Client: The target is a bacterial DUF2846 domain-containing protein: MLKTLCKTAAVLSVALLYGCASSPSMEKMQTEVAQYSLPKAPVADKGLVYVVRPSNAGMMVRFNVFLDDKEANSEMGYNRGNQYIYFFVTPGQHVISSKAENWADTTVTVKAGEVVYLKQEVEVGVVMARNSLKVLNDVEGRYLVKDASLGTIAKESK

The starting nanobody, numbered sequentially like the target, is: ELQLVESGGGLVQAGGSLTVSCAASGFTISSYLVHWSRQAPGKERELVATIDPSGSTNYADTVKGRFTISRDNAKNTLYLQMNSLKPEDTAMYYCARLGEDDSGRLYWGQGTQVTVSG

Predicted complex (target, then binder):
């Protein structure tokens, strides 16, 4: 059974059924990604970072993604609603930053050949959109990337 | 013309319940991230609850378990059901919509006053 079901959703369409619960089970996600290949495959000597922004909330709002510092030359790309981007990094520790009204920063340690997934979420600010950024596990990451479209990549590596 | 009009505010005793409403016109409420925020006198405006197009909701920790955000798409109206009200819930309550420009500029209603006595 899903983690949470709306008591009124049992007889409605799939979209209405999931509108109240929104979180699929680990088993469902594992099943749906069993045959899925990432659009950009990892390579043996680099880390691969995916940043995915699920949801149609604020479809036209964009969140720019930065690697290691917040200088213009460090922008790797951006996501609008329901989009993902990816880029390669050297193995080791990196800071990934997502820009909105606020900065959301997350530090990851990425091994050679490893894929790391980060989730951007829209949040409400005072004047404009805010965002958050958190690490996903492999199954969740692949599930969300599979459901999203390619965003805007400025650089595939630095 | 895009409009958000809050109503249903008033005076309520502590422990009581109240529902505030936000009638939207000029856009389809279910297509946007919409939210309730509140501002007490002399305080900064704070987020209370959000609902996105998928129906996913989020709440401030100070209201979790007591407040429920919902919408009626046929009436194009956003609701906030407030239960177990406390004096610290006294504030002007605003609804808002996230913009669809690059920055997501917010569109705000004029607000409705909720006053919790006792």
């Amino acid at each position: 059974m899903l983690k949470t079901l709306c008591k009124t959703a049992a007889v409605l369409s799939v979209a209405l059924l999931y509108g109240c619960a929104s979180s699929p089970s680990m088993e469902k996600m594992q099943t749906e990604v069993a045959q899925y290949s990432l659009p950009k495959a990892p390579v043996a000597d680099k880390g691969l970072v995916y940043v995915v922004r699920p949801s149609n909330a604020g479809m036209m709002v964009r969140f720019n993604v930065f690697l290691d510092d917040k200088e213009a030359n460090s922008e790797m790309g951006y996501n609008r609603g329901n989009q993902y981007i990816y880029f390669f990094v050297t193995p080791g520790q990196h800071v990934i930053s997502s820009k909105a009204e606020n900065w959301a920063d997350t530090t990851v340690t990425v091994k050679a050949g490893e894929v790391v997934y980060l989730k951007q979420e829209v949040e409400v600010g005072v004047v404009m959109a805010r965002n958050s950024l958190k690490v996903l596990n492999d199954v969740e990451g692949r599930y969300l990337v599979k459901d999203a479209s390619l965003g805007t990549i400025a650089k595939e590596s630095k | 013309e895009l409009q958000l009009v809050e109503s249903g505010g008033g005076l309520v005793q502590a422990g009581g319940s109240l529902t505030v409403s936000c009638a939207a016109s000029g856009f389809t409420i279910s297509s946007y991230l919409v939210h309730w925020s509140r501002q007490a006198p002399g305080k900064e405006r704070e987020l209370v609850a959000t609902i996105d197009p998928s129906g996913s909701t989020n709440y401030a920790d100070t209201v979790k378990g007591r407040f429920t955000i919902s919408r009626d798409n046929a009436k194009n109206t956003l609701y906030l059901q407030m239960n177990s009200l406390k004096p610290e819930d006294t504030a002007m309550y605003y609804c808002a919509r996230l913009g669809e420009d690059d920055s997501g500029r917010l569109y705000w209603g004029q607000g409705t006053q909720v006053t919790v006595s006792g």

Consultant: Every structure and outcome here is a computed prediction, not a measurement.

Client: Would the nanobody bind more weakly or strongly with S54Q and R105I?

Consultant: S54 in CDR2 makes no steady contact, and R105 in CDR3 only grazes target V127 and M128. More weakly, the prediction says. No reliable pose emerges, and such sparse contacts don't explain why.

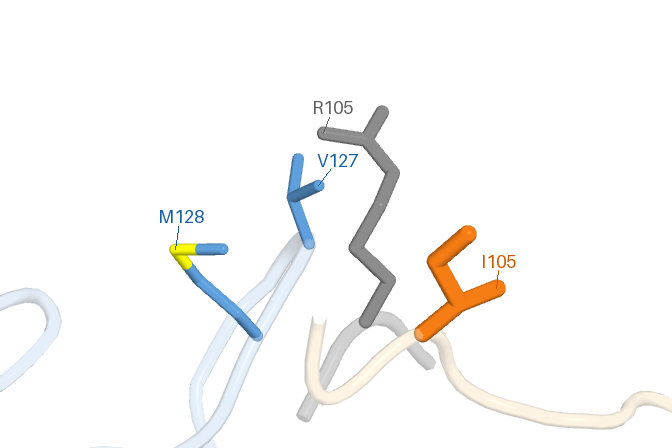
R105I beside target V127 and M128, with the old side chain gray, the new one orange and target residues blue. These views use one predicted model apiece and draw its polar contacts as dashes; the text counts only contacts that most of the models share.

Client: Is binding lower or higher after G104K and R105T?

Consultant: G104 in CDR3 shares a backbone hydrogen bond with target A129, while R105 is peripheral. Predicted binding is lower than the start's, with no dependable pose. Lysine may crowd that bond, but either substitution could be responsible.

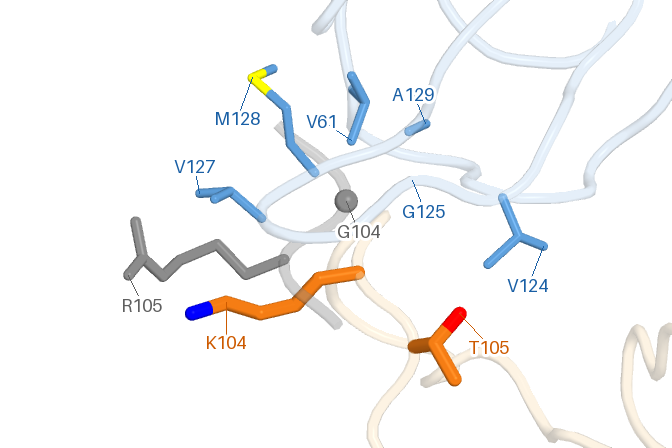
G104K and R105T near target V127, M128 and A129.

Client: Is R105K alone better, worse or a tie?

Consultant: It keeps the positive charge beside target V127 and M128. Worse than the start, as modelled. The pose is uncertain, so charge alone apparently cannot replace arginine, though the contacts offer no reason.

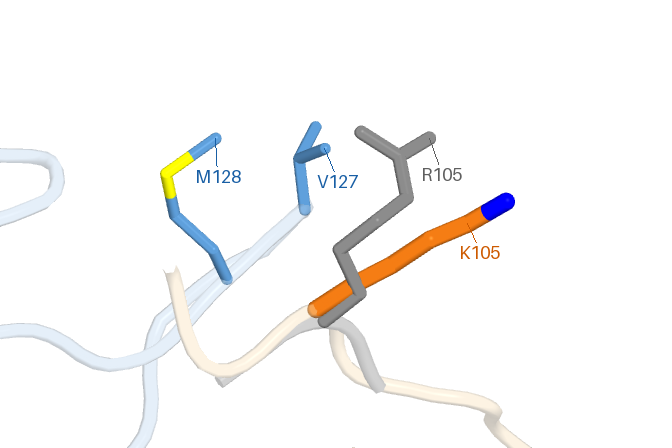
R105K beside target V127 and M128.

Client: Does L106I improve recognition of the target?

Consultant: L106 in CDR3 lies against target V124 through V127, pairing backbones with V127. Yes, predicted recognition improves, making this the best design so far. Isoleucine keeps the pairing and shifts its packing to target V126 through M128. Binder E100 and D101 gain hydrogen bonds to the backbones of target G58 and V61, respectively, while binder L33 and P53 leave target A57. Isoleucine branches close to the backbone, which may favor the extended shape this pairing needs.

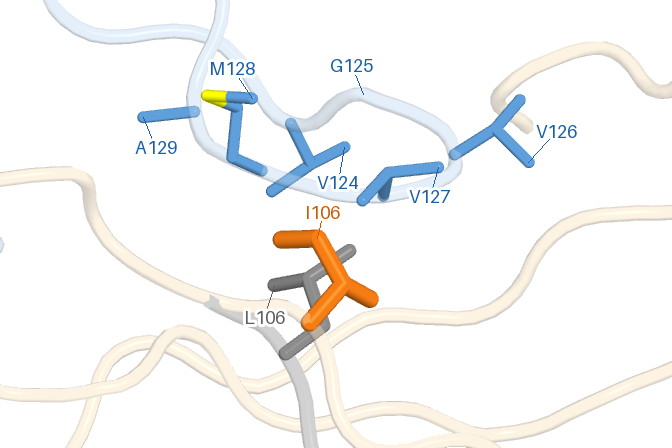
L106I against target V124 through A129.

Client: Building on that, would G99S with I106E raise or lower binding?

Consultant: G99 in CDR3 only brushes target V61, whereas I106 covers target V126 through M128. Lower it sharply, by prediction, leaving no convincing pose. A charge against that hydrophobic loop is the likely cost, though serine may contribute.

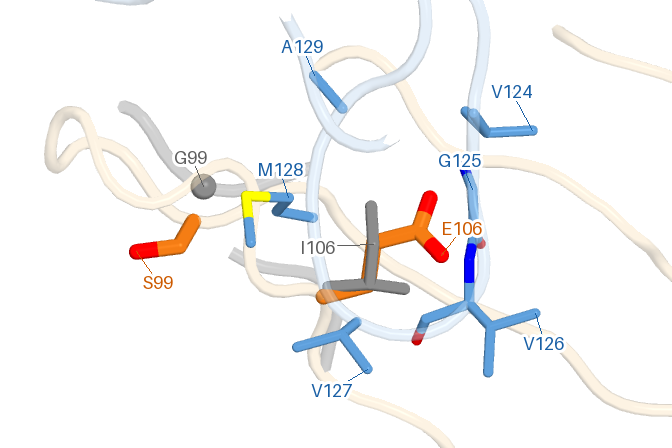
I106E and G99S laid onto the earlier design's pose, near target V124 through A129.

Client: Would the nanobody lose grip with I106F?

Consultant: The residue facing target V126 through M128 stays hydrophobic. Yes, its modelled grip loosens greatly, and no clear pose remains. The ring probably fits poorly where the compact isoleucine sits.

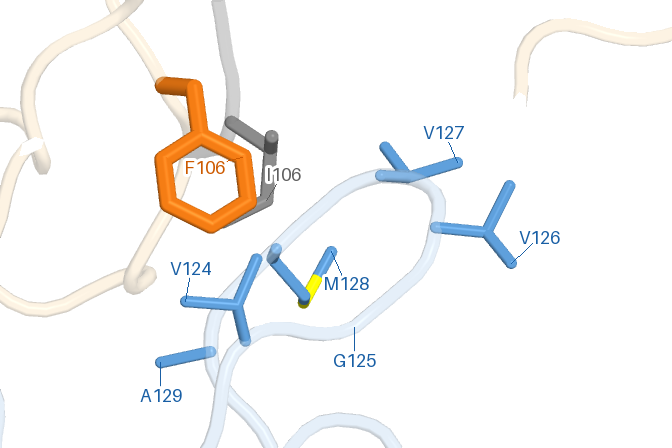
I106F against target V124 through A129.

Client: Would a G104S design bind more weakly or strongly?

Consultant: This adds a small side chain where glycine bonds to the backbone of target A129. Much more weakly, the prediction suggests, with no settled pose. The loop may need glycine's tiny size or its freedom to adopt unusual backbone angles.

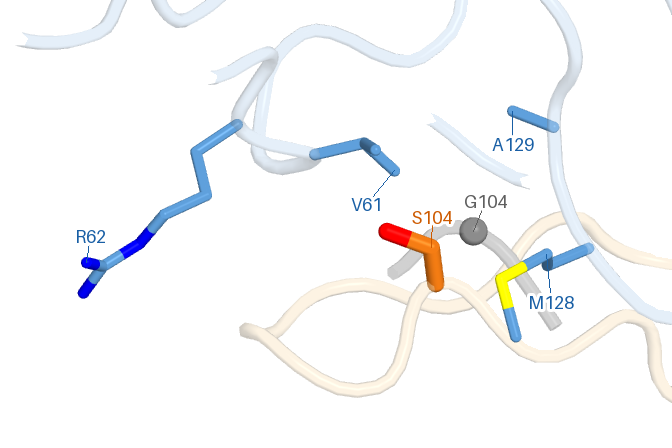
G104S among target V61, R62, M128 and A129.

Client: Is binding lower or higher after E100A and D101I?

Consultant: In CDR3, E100 hydrogen-bonds to the backbone of target G58, M59 and M60, and D101 pairs backbones with target V61. Far lower, as computed, and the pose is unreliable. Alanine cannot make glutamate's side-chain bonds, a plausible cause, although D101I is not separated from it.

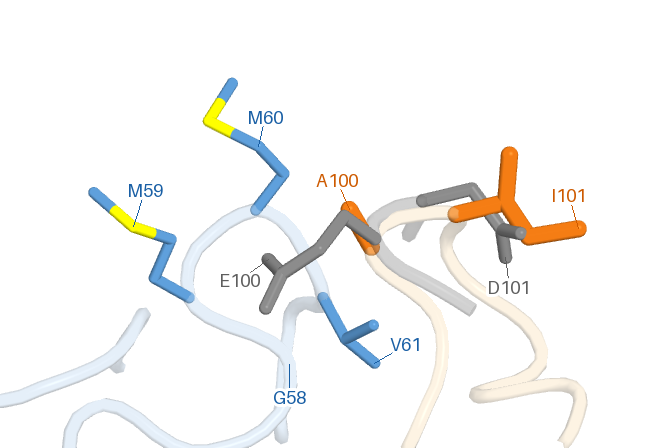
E100A and D101I beside target G58 through V61.

Client: How do S103F and I106W rate: better, worse or tied?

Consultant: S103 in CDR3 touches target M128 and pairs backbones with A129; I106 meets target V126 through M128. Worse, by prediction. F103 keeps serine's contacts. W106 retains the V127 pairing, reaches target V124 and bonds to the G125 and M128 backbones. However, binder E100 loses its bonds to target G58 and M59, so the added bulk may displace CDR3.

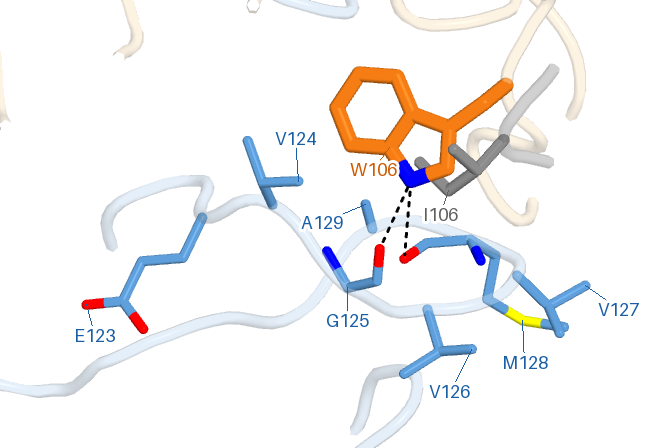
I106W against target E123 through A129.

Client: Do S103L and R105N improve recognition?

Consultant: S103 rests on target M128, and R105 skims target V127 and M128. Yes, modelled recognition improves, and both join I106 in the best design so far. Their contacts stay the same, while binder I106 also reaches target G125. Leucine plausibly suits the methionine better than polar serine does, but neither substitution is isolated.

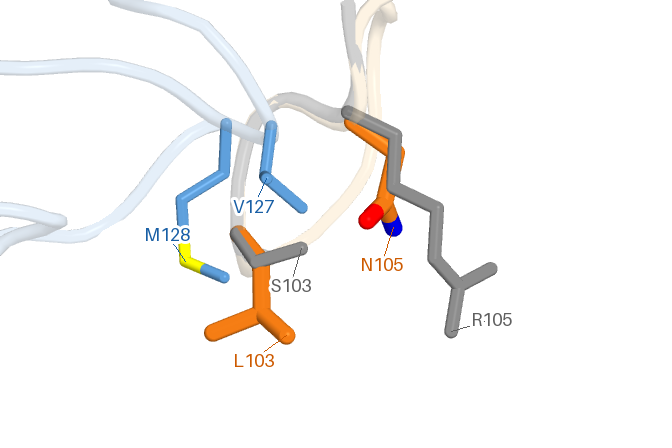
S103L and R105N beside target V127 and M128.

Client: Would that design lose grip with D101N and G104N?

Consultant: The old residues pair backbones with target V61 and A129, respectively. Yes, its predicted grip loosens severely, without a trustworthy pose. Losing glycine could suffice, given G104S, so the role of D101's charge stays unclear.

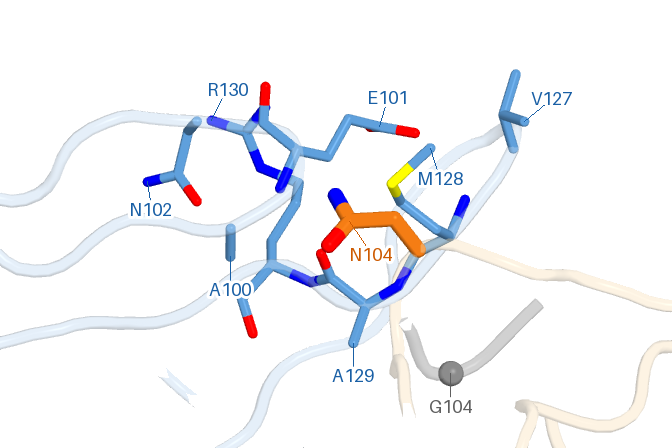
G104N laid onto the earlier design's pose, near target A100 through N102 and V127 through R130.

Client: Would D101M with G104L bind more weakly or strongly?

Consultant: These put hydrophobic side chains at the same links to target V61 and A129. Far more weakly, as modelled, with no firm placement. Leucine probably cannot fit where glycine does, though methionine may also hurt.

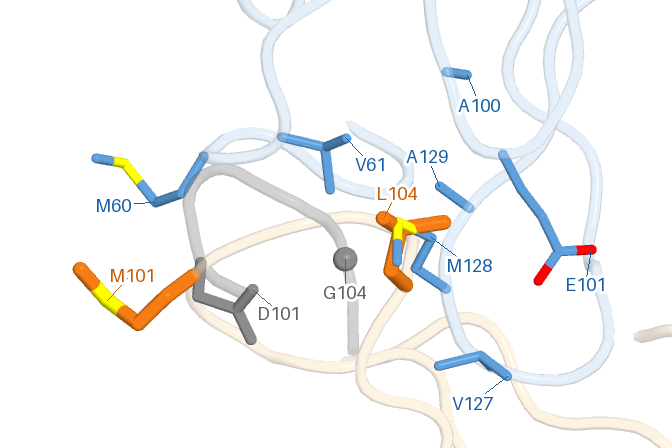
G104L and D101M laid onto the earlier design's pose, near target M60, V61 and V127 through A129.

Client: Is binding lower or higher after I29F and H35W?

Consultant: Both are in CDR1, where I29 has no lasting contact and H35 touches target V124. Predicted binding is higher, and both carry forward in the best design so far. F29 likewise makes no steady contact, and W35 still meets V124. The larger ring may cover that valine better, but an indirect effect of F29 is possible.

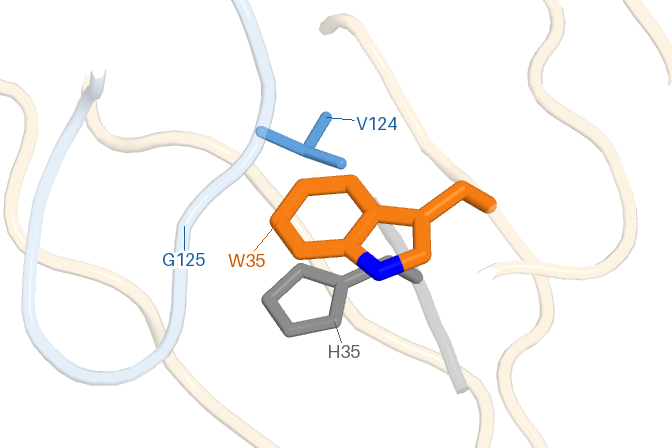
H35W beside target V124 and G125.

Client: Would N58Y with E100I raise or lower binding?

Consultant: Binder N58 in CDR2 has no regular partner, while E100 holds the backbone of target G58 through M60. The expectation is a steep drop, and the pose is unresolved. Isoleucine's inability to form side-chain hydrogen bonds is the likelier cause, though tyrosine cannot be excluded.

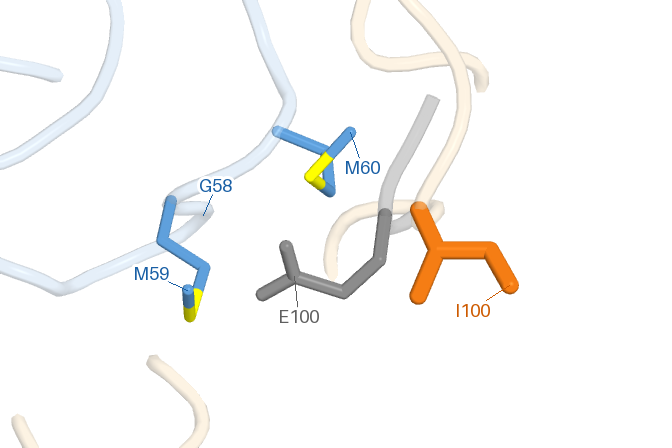
E100I beside target G58, M59 and M60.

Client: Is L103F better, worse or a tie?

Consultant: L103 leans on target M128 and pairs backbones with A129. A predicted tie, so leucine stays. Phenylalanine keeps both contacts, suggesting room for either hydrophobic shape. That also points toward I106W as the problem in its earlier pairing with S103F.

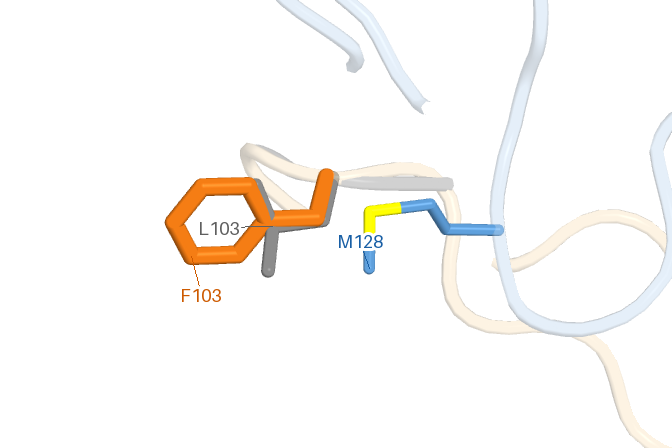
L103F against target M128.

Client: Does E100D improve recognition?

Consultant: It shortens the acid that bonds to target G58 through M60 by one carbon. No, computed recognition worsens greatly. D100 touches only M60 and loses those hydrogen bonds, and binder D101 loses its pairing with target V61. Reach appears essential, since the charge is unchanged.

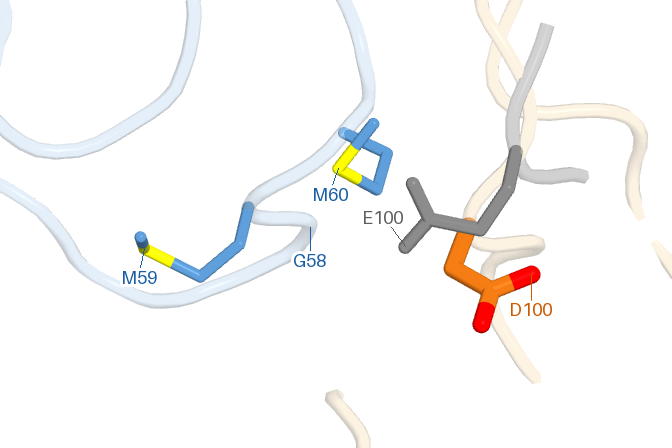
E100D beside target G58, M59 and M60.

Client: Would W35M with I106T cost the nanobody grip?

Consultant: W35 contacts target V124, and I106 spans target G125 through M128. Yes, the modelled grip is much looser. M35 still meets V124, but binder framework L47 no longer does. T106 keeps its V127 contacts and bonds to the G125 backbone, yet loses its other packing. Reduced hydrophobic cover at either position could explain the drop.

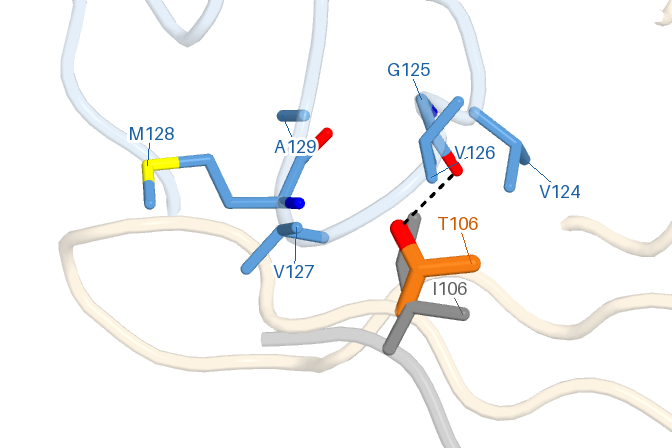
I106T against target V124 through A129.

Client: Would G104R raise or lower binding?

Consultant: A long, charged residue replaces the glycine bonded to target A129. Lower it greatly, by prediction, with no credible pose. Like every other replacement here, it suggests that this position cannot accommodate a side chain.

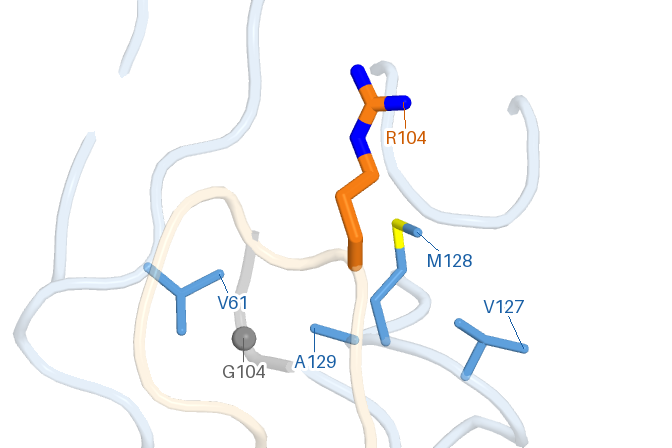
G104R laid onto the earlier design's pose, near target V61 and V127 through A129.

Client: Which design is best overall?

Consultant: The one carrying I29F, H35W, S103L, R105N and L106I, which has a confidently modelled interface and is predicted to be far better than the start: ELQLVESGGGLVQAGGSLTVSCAASGFTFSSYLVWWSRQAPGKERELVATIDPSGSTNYADTVKGRFTISRDNAKNTLYLQMNSLKPEDTAMYYCARLGEDDLGNIYWGQGTQVTVSG

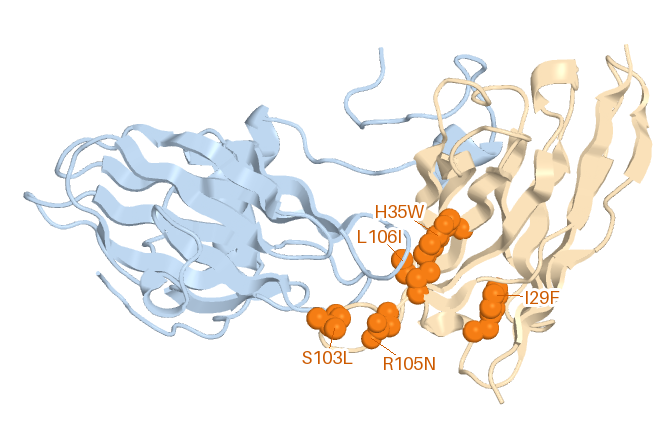
The whole final complex, with the target pale blue, the binder pale orange and side chains that differ from the start as orange spheres.

Client: What does this target want from a binder?

Consultant: The predictions favor a CDR3 that hydrogen-bonds to the backbones of two target loops, G58 through R62 and V124 through A129. Along the first, they favor glutamate's reach at binder position 100, with D101 pairing with target V61. Binder D102 forms salt bridges with target R62 and R80, though no substitution tests it.

Along the second, they favor glycine at binder position 104, isoleucine at 106, and leucine or phenylalanine at 103 against target M128. Binder W35 and L47 cover target V124, and binder W108 bonds to the backbone of target V126. Binder F29 and N105 accompany gains, but their separate contributions are unknown.

The predictions argue against shortening or removing the acid at 100, adding any side chain at 104, and putting aromatic, polar or charged residues at 106. Position 105 also deserves caution despite its light contact, since even lysine in place of arginine is predicted to weaken binding.